Client: Which surface of the target does this binder cover?

Consultant: It covers a mostly helical face, along with neighbouring strand and loop residues, on a bacterial BlaI/MecI/CopY family transcriptional regulator.

Client: Here is the target sequence: MRSFSQASRVLGELEERLMEIIWEAGEPLAVREAMKKLDGGLAYTTVMTTLDRLHKKKLLARRKDGNAFVYRPAMSRDDYHRRIVEETLAGLLEKSAGPVLHAFVDVAVGLDEENLERLEALIARHRRSK

And here is the starting minibinder, 77 residues long: MSKEEILEDLMARYIDVIENGTEEDFANFLLDARRTLKAADSPELKRELSEFIREVLKEEDGIDLIEFYEKLVKKYQ

Computed backbone of the complex, before any changes:
């Protein structure tokens, strides 16, 4: 099954799986260790180069440990998701702010009615921090 | 050296060339990686090295570099 949000993603599917593995690990992982946590048949080079790309994107930090690199998160899961939302919304709001905000509110409130109060609180806070 | 040690060594050298080297250093790195591929005697190591070289060329702006690399391989057989 294809990812339904692929058009709005910063990362590919393997990149996202590796970030989740590394956020959950609680310790730096080498390529082989990350491969063991991935369920299936990827070549060593595929995982190695994907981890390098994540480091270039500043999502992972790396350190050389003996003859191999180990990787740990450079960004928390929450900070990553906030960055993705911010980047996506900025592009959409610049082009069509009214309809985009309407859709965002409809989706947010549809998922949890308390999100309306959360949005109101956020707006009030921003007005005070002017 | 194990397959993994060879690949990790190439990755470390690639990173150093990209961060600290010139275009000539990168071309020489690619030739050295190709020599490593040619000297490899296991099908698995050959496949991994070929994939590594392909990913490096793809990351470093793709199509023209892949064609350039393929010409170097043919020239220095």
């Amino acid at each position: 099954m294809r990812s339904f949000s692929q058009a709005s993603r910063v990362l590919g599917e393997l990149e996202e799986r590796l970030m989740e593995i590394i956020w959950e690990a609680g310790e730096p992982l080498a390529v082989r260790e990350a491969m063991k946590k991935l369920d299936g048949g990827l070549a060593y080079t595929t995982v190695m180069t994907t981890l390098d790309r994540l480091h270039k994107k500043k999502l992972l930090a790396r350190r050389k440990d003996g003859n191999a690199f180990v990787y740990r998160p450079a960004m928390s899961r929450d900070d990553y998701h906030r960055r993705i939302v911010e980047e996506t919304l900025a592009g959409l709001l610049e082009k069509s702010a009214g309809p985009v905000l309407h859709a965002f509110v409809d989706v947010a409130v549809g998922l949890d009615e308390e999100n309306l109060e959360r949005l109101e609180a956020l707006i009030a806070r921003h007005r005070r921090s002017k | 050296m194990s397959k993994e040690e060879i690949l990790e060594d190439l990755m470390a050298r690639y990173i150093d060339v990209i961060e600290n080297g010139t275009e000539e250093d990168f071309a020489n790195f690619l030739l050295d990686a190709r020599r490593t591929l040619k000297a490899a005697d296991s099908p698995e190591l050959k496949r991994e090295l070929s994939e590594f070289i392909r990913e490096v060329l793809k990351e470093e702006d793709g199509i023209d570099l892949i064609e350039f690399y393929e010409k170097l391989v043919k020239k220095y057989q």

How do they meet?

Consultant: Binder helices 1 and 3 lie across target Tyr44, Thr45, Met48, Thr49 and Phe69, with the target's basic Arg32, Arg53, Lys56 and Arg62 around them. All the structures and binding effects we discuss are computed predictions, not laboratory measurements. Each design is made from and compared with the best so far, which we call the reference.

Client: I'll start with a claim: mutating the binder's Leu7 to Phe, Glu8 to Thr and Phe52 to Tyr makes it better. Agree or disagree?

Consultant: Disagree; predicted binding is far worse, with no reliable pose. In the reference, Leu7 and Phe52 both rest against target Met48, while Glu8 hydrogen-bonds to target Tyr44 and the Phe69 backbone. Larger side chains may crowd this patch, and threonine may be too short for those bonds.

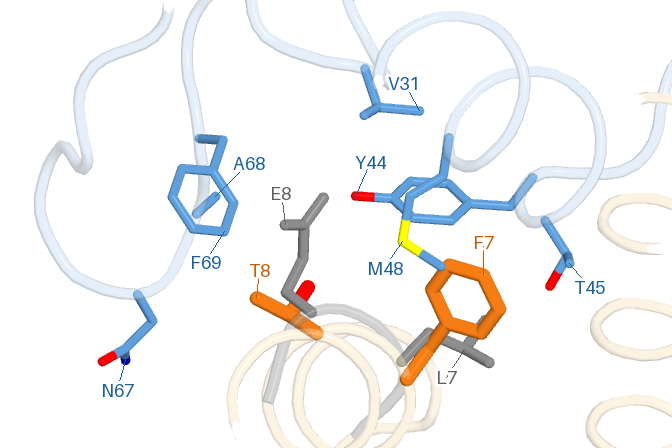
Glu8 to Thr and Leu7 to Phe are overlaid on the reference pose near target Tyr44, Met48 and Phe69, with old side chains gray, new ones orange and target residues blue. Only one of the repeated predictions is pictured each time, with dashes for its possible hydrogen bonds; the text goes by what most predictions agree on, which may be fewer bonds.

Client: Do Ala12 to Asp, Leu31 to Ile, Glu55 to Asn and Ile66 to Asp strengthen or weaken the complex?

Consultant: They weaken it greatly in the prediction, leaving the binder's placement uncertain. Aspartate would put a charge where Ala12 touches target Phe69, and asparagine cannot keep Glu55's salt bridge to target Arg53. Binder positions 31 and 66 have no lasting target contact, though they could affect folding.

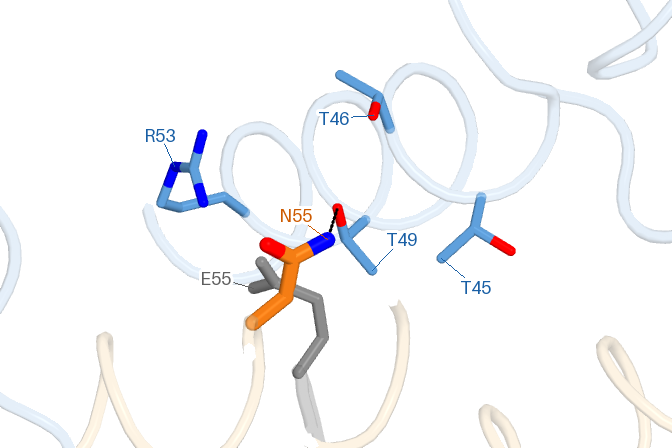
Glu55 to Asn is shown with target Thr49 and Arg53.

Client: Suppose someone changes Glu48 to Lys, Glu51 to Ala and Glu60 to Ala. Is that an upgrade?

Consultant: No, a large predicted downgrade, without a dependable pose. Glu48 on helix 3 hydrogen-bonds to the backbone of target Tyr44 and Thr45, a job that suits a carboxylate and probably not lysine. The alanines also give up Glu51's hydrogen bond to target Thr46 and Glu60's salt bridge to target Lys56.

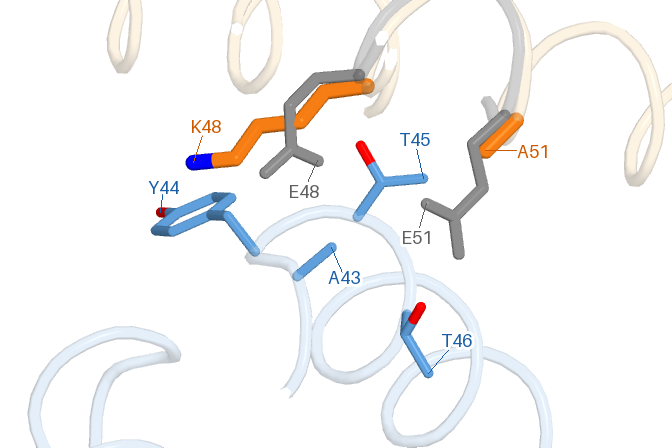
Glu48 to Lys and Glu51 to Ala are overlaid on the reference pose by target Tyr44, Thr45 and Thr46.

Client: How does a design with Leu7 to Ser, Glu8 to Leu and Met11 to Phe fare against the reference?

Consultant: It is predicted to fare far worse, and no clear complex emerges. Flexible Met11 on helix 1 fits among target Met48, Thr49, Asp52 and Phe69, where a rigid ring may not. Serine offers less hydrophobic surface than Leu7, and leucine cannot make Glu8's hydrogen bonds.

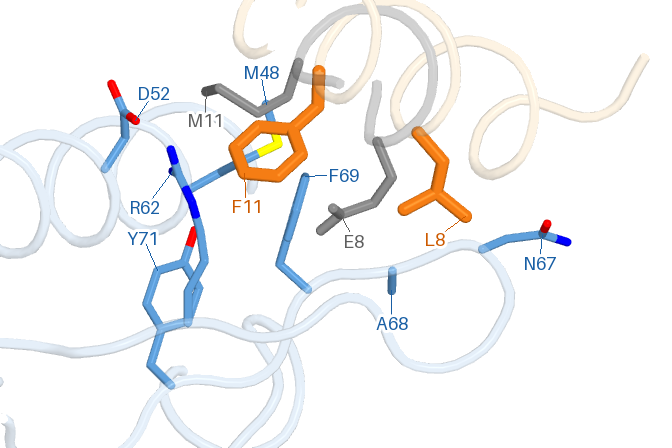
Glu8 to Leu and Met11 to Phe are placed on the reference pose near target Met48, Asp52 and Phe69.

Client: Is binding preserved, improved or reduced after Glu19 to Lys, Ser50 to Arg and Glu51 to Lys?

Consultant: Predicted binding is sharply reduced, with no trustworthy pose. In the reference, Glu19 grazes target Arg62, Ser50 has no regular partner, and Glu51 meets target Thr45 and Thr46. Each mutation makes the binder more positive, which plausibly suits this basic surface poorly.

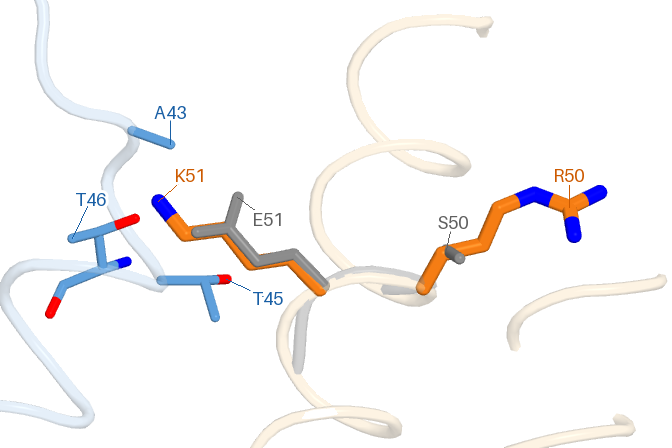
Glu51 to Lys and Ser50 to Arg are overlaid on the reference pose beside target Ala43, Thr45 and Thr46.

Client: Claim: Lys3 to Met, Ala12 to Ser and Glu51 to Ile give a better binder. Do you agree?

Consultant: I agree; it is predicted to bind better and becomes the reference. Met3 removes a positive charge near target Arg32. Ser12 stays against target Phe69 and adds a hydrogen bond to target Lys64. Ile51 loses the bond to target Thr46 but still leans on target Thr45. Less repulsion and the new bond may both help, though neither is isolated.

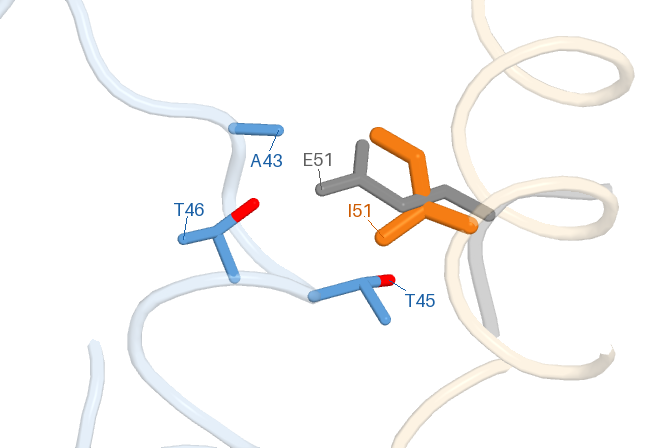
Glu51 to Ile is shown with target Ala43, Thr45 and Thr46.

Client: Is the complex stronger or weaker with Glu4 to Leu, Leu7 to Ser, Glu48 to Gln and Glu55 to Trp?

Consultant: Much weaker, as modelled, and the pose is unresolved. The acids that pair with target Arg32 and Arg53, Glu4 and Glu55, are gone, as is Leu7's bulk against target Tyr44. Glutamine keeps Glu48's shape but may hold the target backbone less well without the charge.

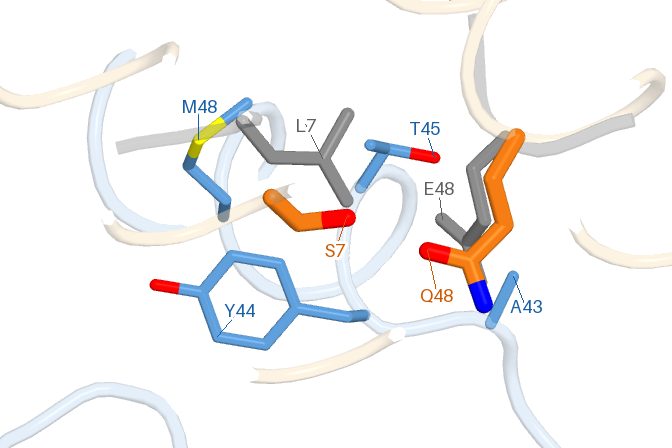
Glu48 to Gln and Leu7 to Ser appear beside target Tyr44, Thr45 and Met48.

Client: Would Leu7 to Phe, Tyr14 to Leu and Glu60 to Asn be an upgrade?

Consultant: No, a steep computed downgrade, with no settled placement. Target Lys56 would lose its hydrogen bond with Tyr14 and its salt bridge with Glu60. Phenylalanine may also fit poorly where Leu7 meets target Tyr44 and Met48.

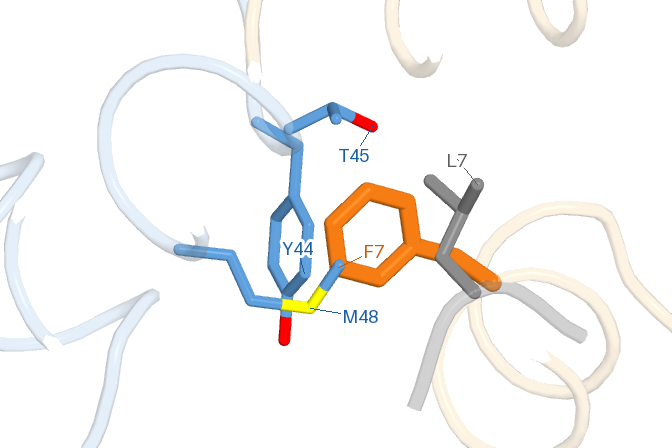
Leu7 to Phe is overlaid on the reference pose near target Tyr44, Thr45 and Met48.

Client: Briefly, how do Ile15 to Ala, Glu19 to Tyr, Arg47 to Tyr and Ile51 to Leu fare?

Consultant: Far worse, by prediction. Ile15 lies against target Arg62 and Phe69, whereas alanine only brushes that arginine. Tyr19 forfeits the salt bridge Glu19 makes to target Arg62 in this reference, and Glu59 stops packing against target Lys56. Binder positions 47 and 51 keep similar contacts, so the helix 1 losses seem the likelier cause.

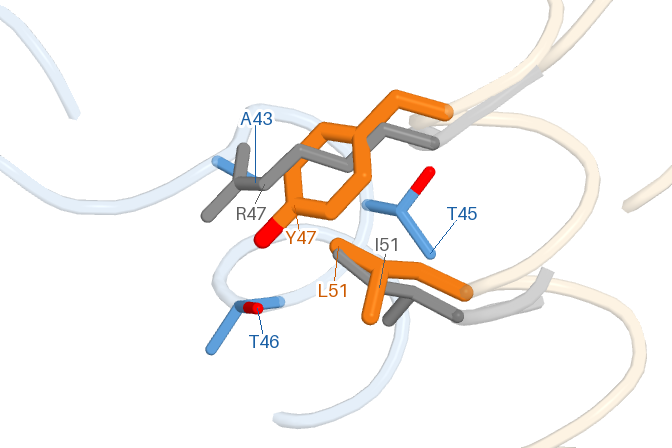
Ile51 to Leu and Arg47 to Tyr are shown with target Ala43, Thr45 and Thr46.

Client: Do Ile15 to Val, Glu23 to Lys and Lys75 to Glu preserve, improve or reduce binding?

Consultant: They greatly reduce predicted binding, and the pose becomes doubtful. Valine trims just one carbon from the side chain facing target Arg62 and Phe69, and the other positions lie outside the interface. The contacts don't explain so large a drop.

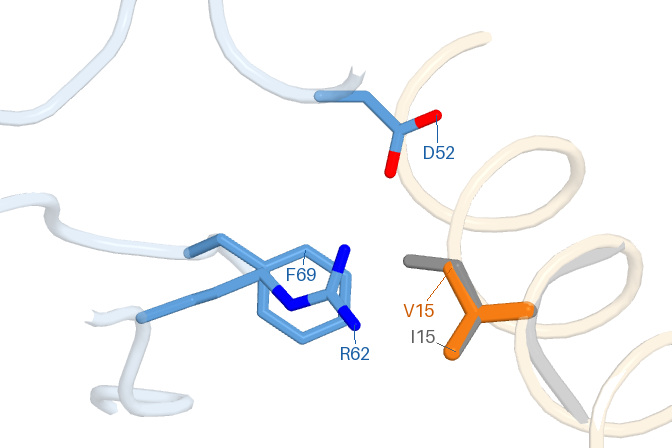
Ile15 to Val is placed on the reference pose by target Asp52, Arg62 and Phe69.

Client: Agree or disagree: Tyr14 to Arg, Glu23 to Lys and Arg35 to Lys beat the reference?

Consultant: Disagree; predicted binding is about equal, so the reference stays. Arg14 trades a hydrogen bond to target Lys56 for a like charge beside it, while the helix 2 mutations stay clear of the target. Gains elsewhere, such as Glu8 bonding to the backbone of target Phe69, may compensate.

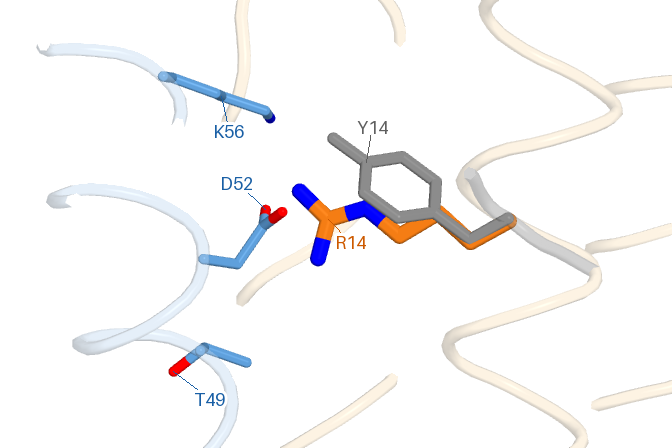
Tyr14 to Arg appears with target Thr49, Asp52 and Lys56.

Client: Do Ser12 to Gly, Glu48 to Arg and Glu59 to Gln strengthen or weaken the complex?

Consultant: They weaken the modelled complex severely, and the binder sits differently. Gly12 lacks the bond to target Lys64, Arg48 lets go of target Tyr44 and Thr45, and Gln59 loses the salt bridges to target Arg53 and Lys56. Together, those interactions probably help fix the binder's orientation.

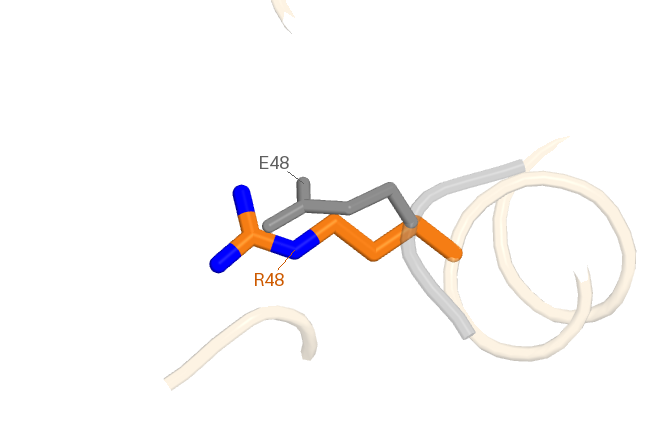
Glu48 to Arg is shown with the old binder laid onto the new pose, and no target residue near enough to draw.

Client: Suppose we take Met11 to Trp, Ile15 to Asp, Glu48 to Gln and Glu59 to Tyr. An upgrade?

Consultant: No, a major predicted downgrade, lacking a credible pose. Tryptophan may overfill Met11's site, and aspartate puts a charge where Ile15 covers target Phe69. Helix 3 also loses the carboxylates that engage target Thr45 and Arg53.

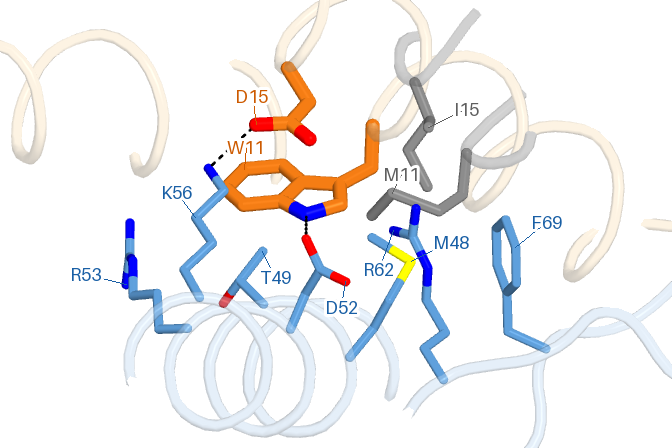
Met11 to Trp and Ile15 to Asp are shown among target Met48, Asp52, Arg62 and Phe69.

Client: How does the design with Glu4 to Tyr, Leu7 to Arg and Glu55 to Tyr compare?

Consultant: It is expected to fare far worse, and its placement is unclear. Arginine brings charge to Leu7's hydrophobic site on target Tyr44 and Met48, which is probably costly. Neither tyrosine can replace the salt bridges to target Arg32 and Arg53.

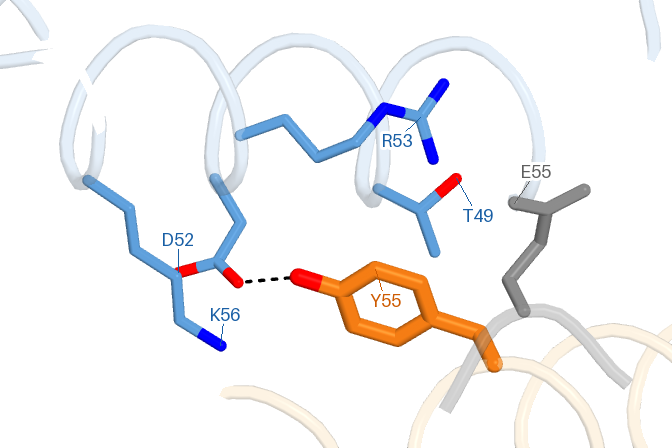
Glu55 to Tyr appears near target Thr49, Asp52, Arg53 and Lys56.

Client: Is binding preserved, improved or reduced following Ile15 to Val, Ile18 to Glu and Lys75 to Glu?

Consultant: Improved, in the prediction, and this becomes the reference. Val15 still reaches target Arg62 and Phe69. Unlike Ile18, Glu18 engages the target, forming a salt bridge to its Lys56 despite its nearby Asp52. Glu59's packing and Glu60's bridge with that lysine disappear, as does Ser12's packing against target Phe69. The earlier Val15 design differs only in having Glu23 to Lys instead of Ile18 to Glu, so gaining Glu18, keeping Glu23 or both may matter.

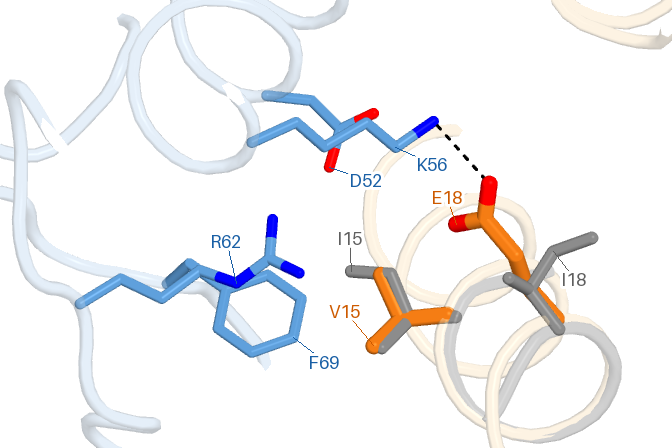
Ile15 to Val and Ile18 to Glu are shown with target Asp52, Lys56, Arg62 and Phe69.

Client: Claim: Tyr14 to Arg, Arg35 to Lys and Glu55 to Val improve on this reference. Agree or disagree?

Consultant: Disagree; computed binding is far worse, with no convincing pose. Tyr14's hydrogen bond to target Lys56 and Glu55's salt bridge to target Arg53 are removed, while position 35 is off the interface. Whether those losses cause the drop is uncertain.

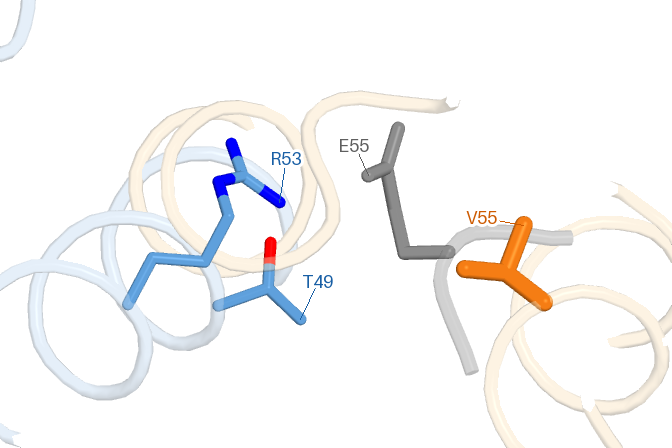
Glu55 to Val is overlaid on the reference pose beside target Thr49 and Arg53.

Client: Do Tyr14 to Arg, Glu23 to Lys, Glu55 to Val and Ile66 to Glu strengthen or weaken the complex?

Consultant: They strengthen the predicted complex, and all pass into the new reference. Arg14 forms a salt bridge with target Asp52, though it sits near target Lys56. Val55 gives up target Arg53 but stays against target Thr49. Yet the preceding design shares both mutations. The differences, at binder positions 23, 35 and 66, make no persistent target contact, so the contacts don't explain the reversal.

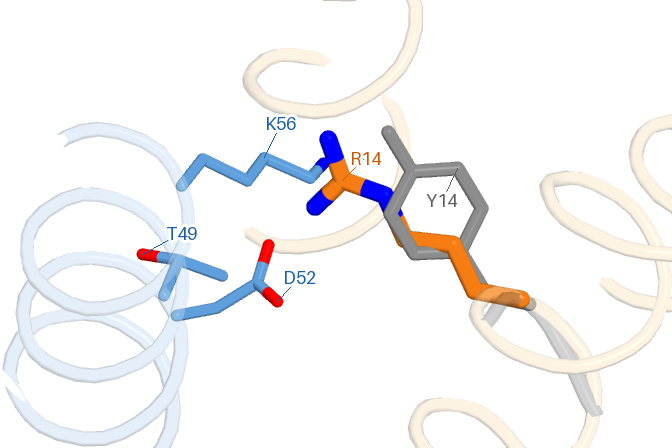
Tyr14 to Arg is shown beside target Thr49, Asp52 and Lys56.

Client: Would Leu7 to Phe, Glu8 to Tyr, Glu48 to Ile and Glu59 to Asp upgrade binding?

Consultant: No, the prediction is a large downgrade, with no firm pose. The new rings may crowd target Tyr44, and isoleucine cannot reproduce Glu48's side-chain hydrogen bonds. Aspartate keeps Glu59's charge but may fall short of target Arg53.

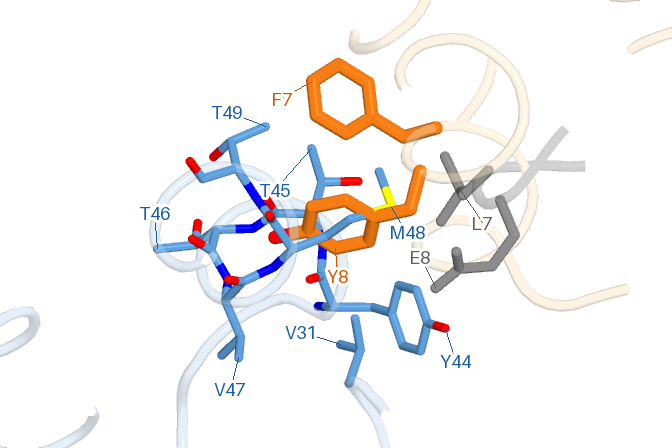
Glu8 to Tyr and Leu7 to Phe are placed on the reference pose near target Val31, Tyr44 and Met48.

Client: How do Ser2 to Thr, Asp16 to Glu and Phe68 to Met fare?

Consultant: About equally, as predicted, so the reference stands. None of these positions holds a contact with the target before or after, which fits the lack of effect.

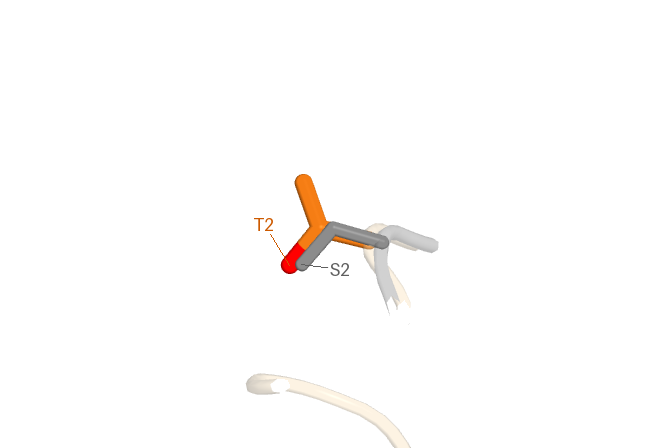
Ser2 to Thr is shown with no target residue close enough to draw.

Client: Which design is best overall?

Consultant: The current reference, predicted to bind far better than the start and with a confidently modelled interface. It carries Met3, Ser12, Arg14, Val15, Glu18, Lys23, Ile51, Val55, Glu66 and Glu75.

Its sequence is: MSMEEILEDLMSRRVDVEENGTKEDFANFLLDARRTLKAADSPELKRELSIFIRVVLKEEDGIDLEEFYEKLVKEYQ

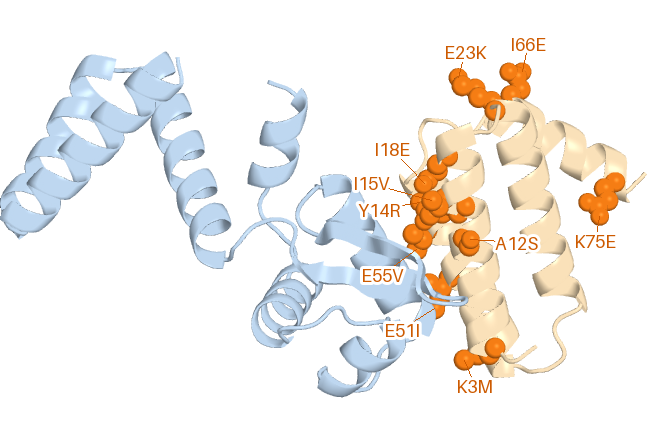
The whole final complex shows the target in pale blue, the binder in pale orange and side chains that differ from the start as orange spheres.

Client: So what does this target want from a binder?

Consultant: The predictions favor a hydrophobic centre, with binder Leu7, Met11, Val15 and Phe52 covering target Tyr44, Met48 and Phe69. Beside it, Ile51 and Val55 meet target Thr45 and Thr49, although the valine's success depends on the surrounding sequence.

Around that centre they favor glutamates: Glu48 for the backbone of target Tyr44 and Thr45, Glu8 for that tyrosine's side chain, and Glu4, Glu18 and Glu59 for target Arg32, Lys56 and Arg53, respectively. Small, polar Ser12 suits target Lys64, and Arg14 can pair with target Asp52.

Because the mutations come in groups, any single verdict is an inference. Still, the predictions disfavor designs with aromatic residues at binder positions 7 or 11, polar or charged ones at 7, alanine or aspartate at 15, or any of the replacements tried for Glu4, Glu8, Glu48 and Glu59.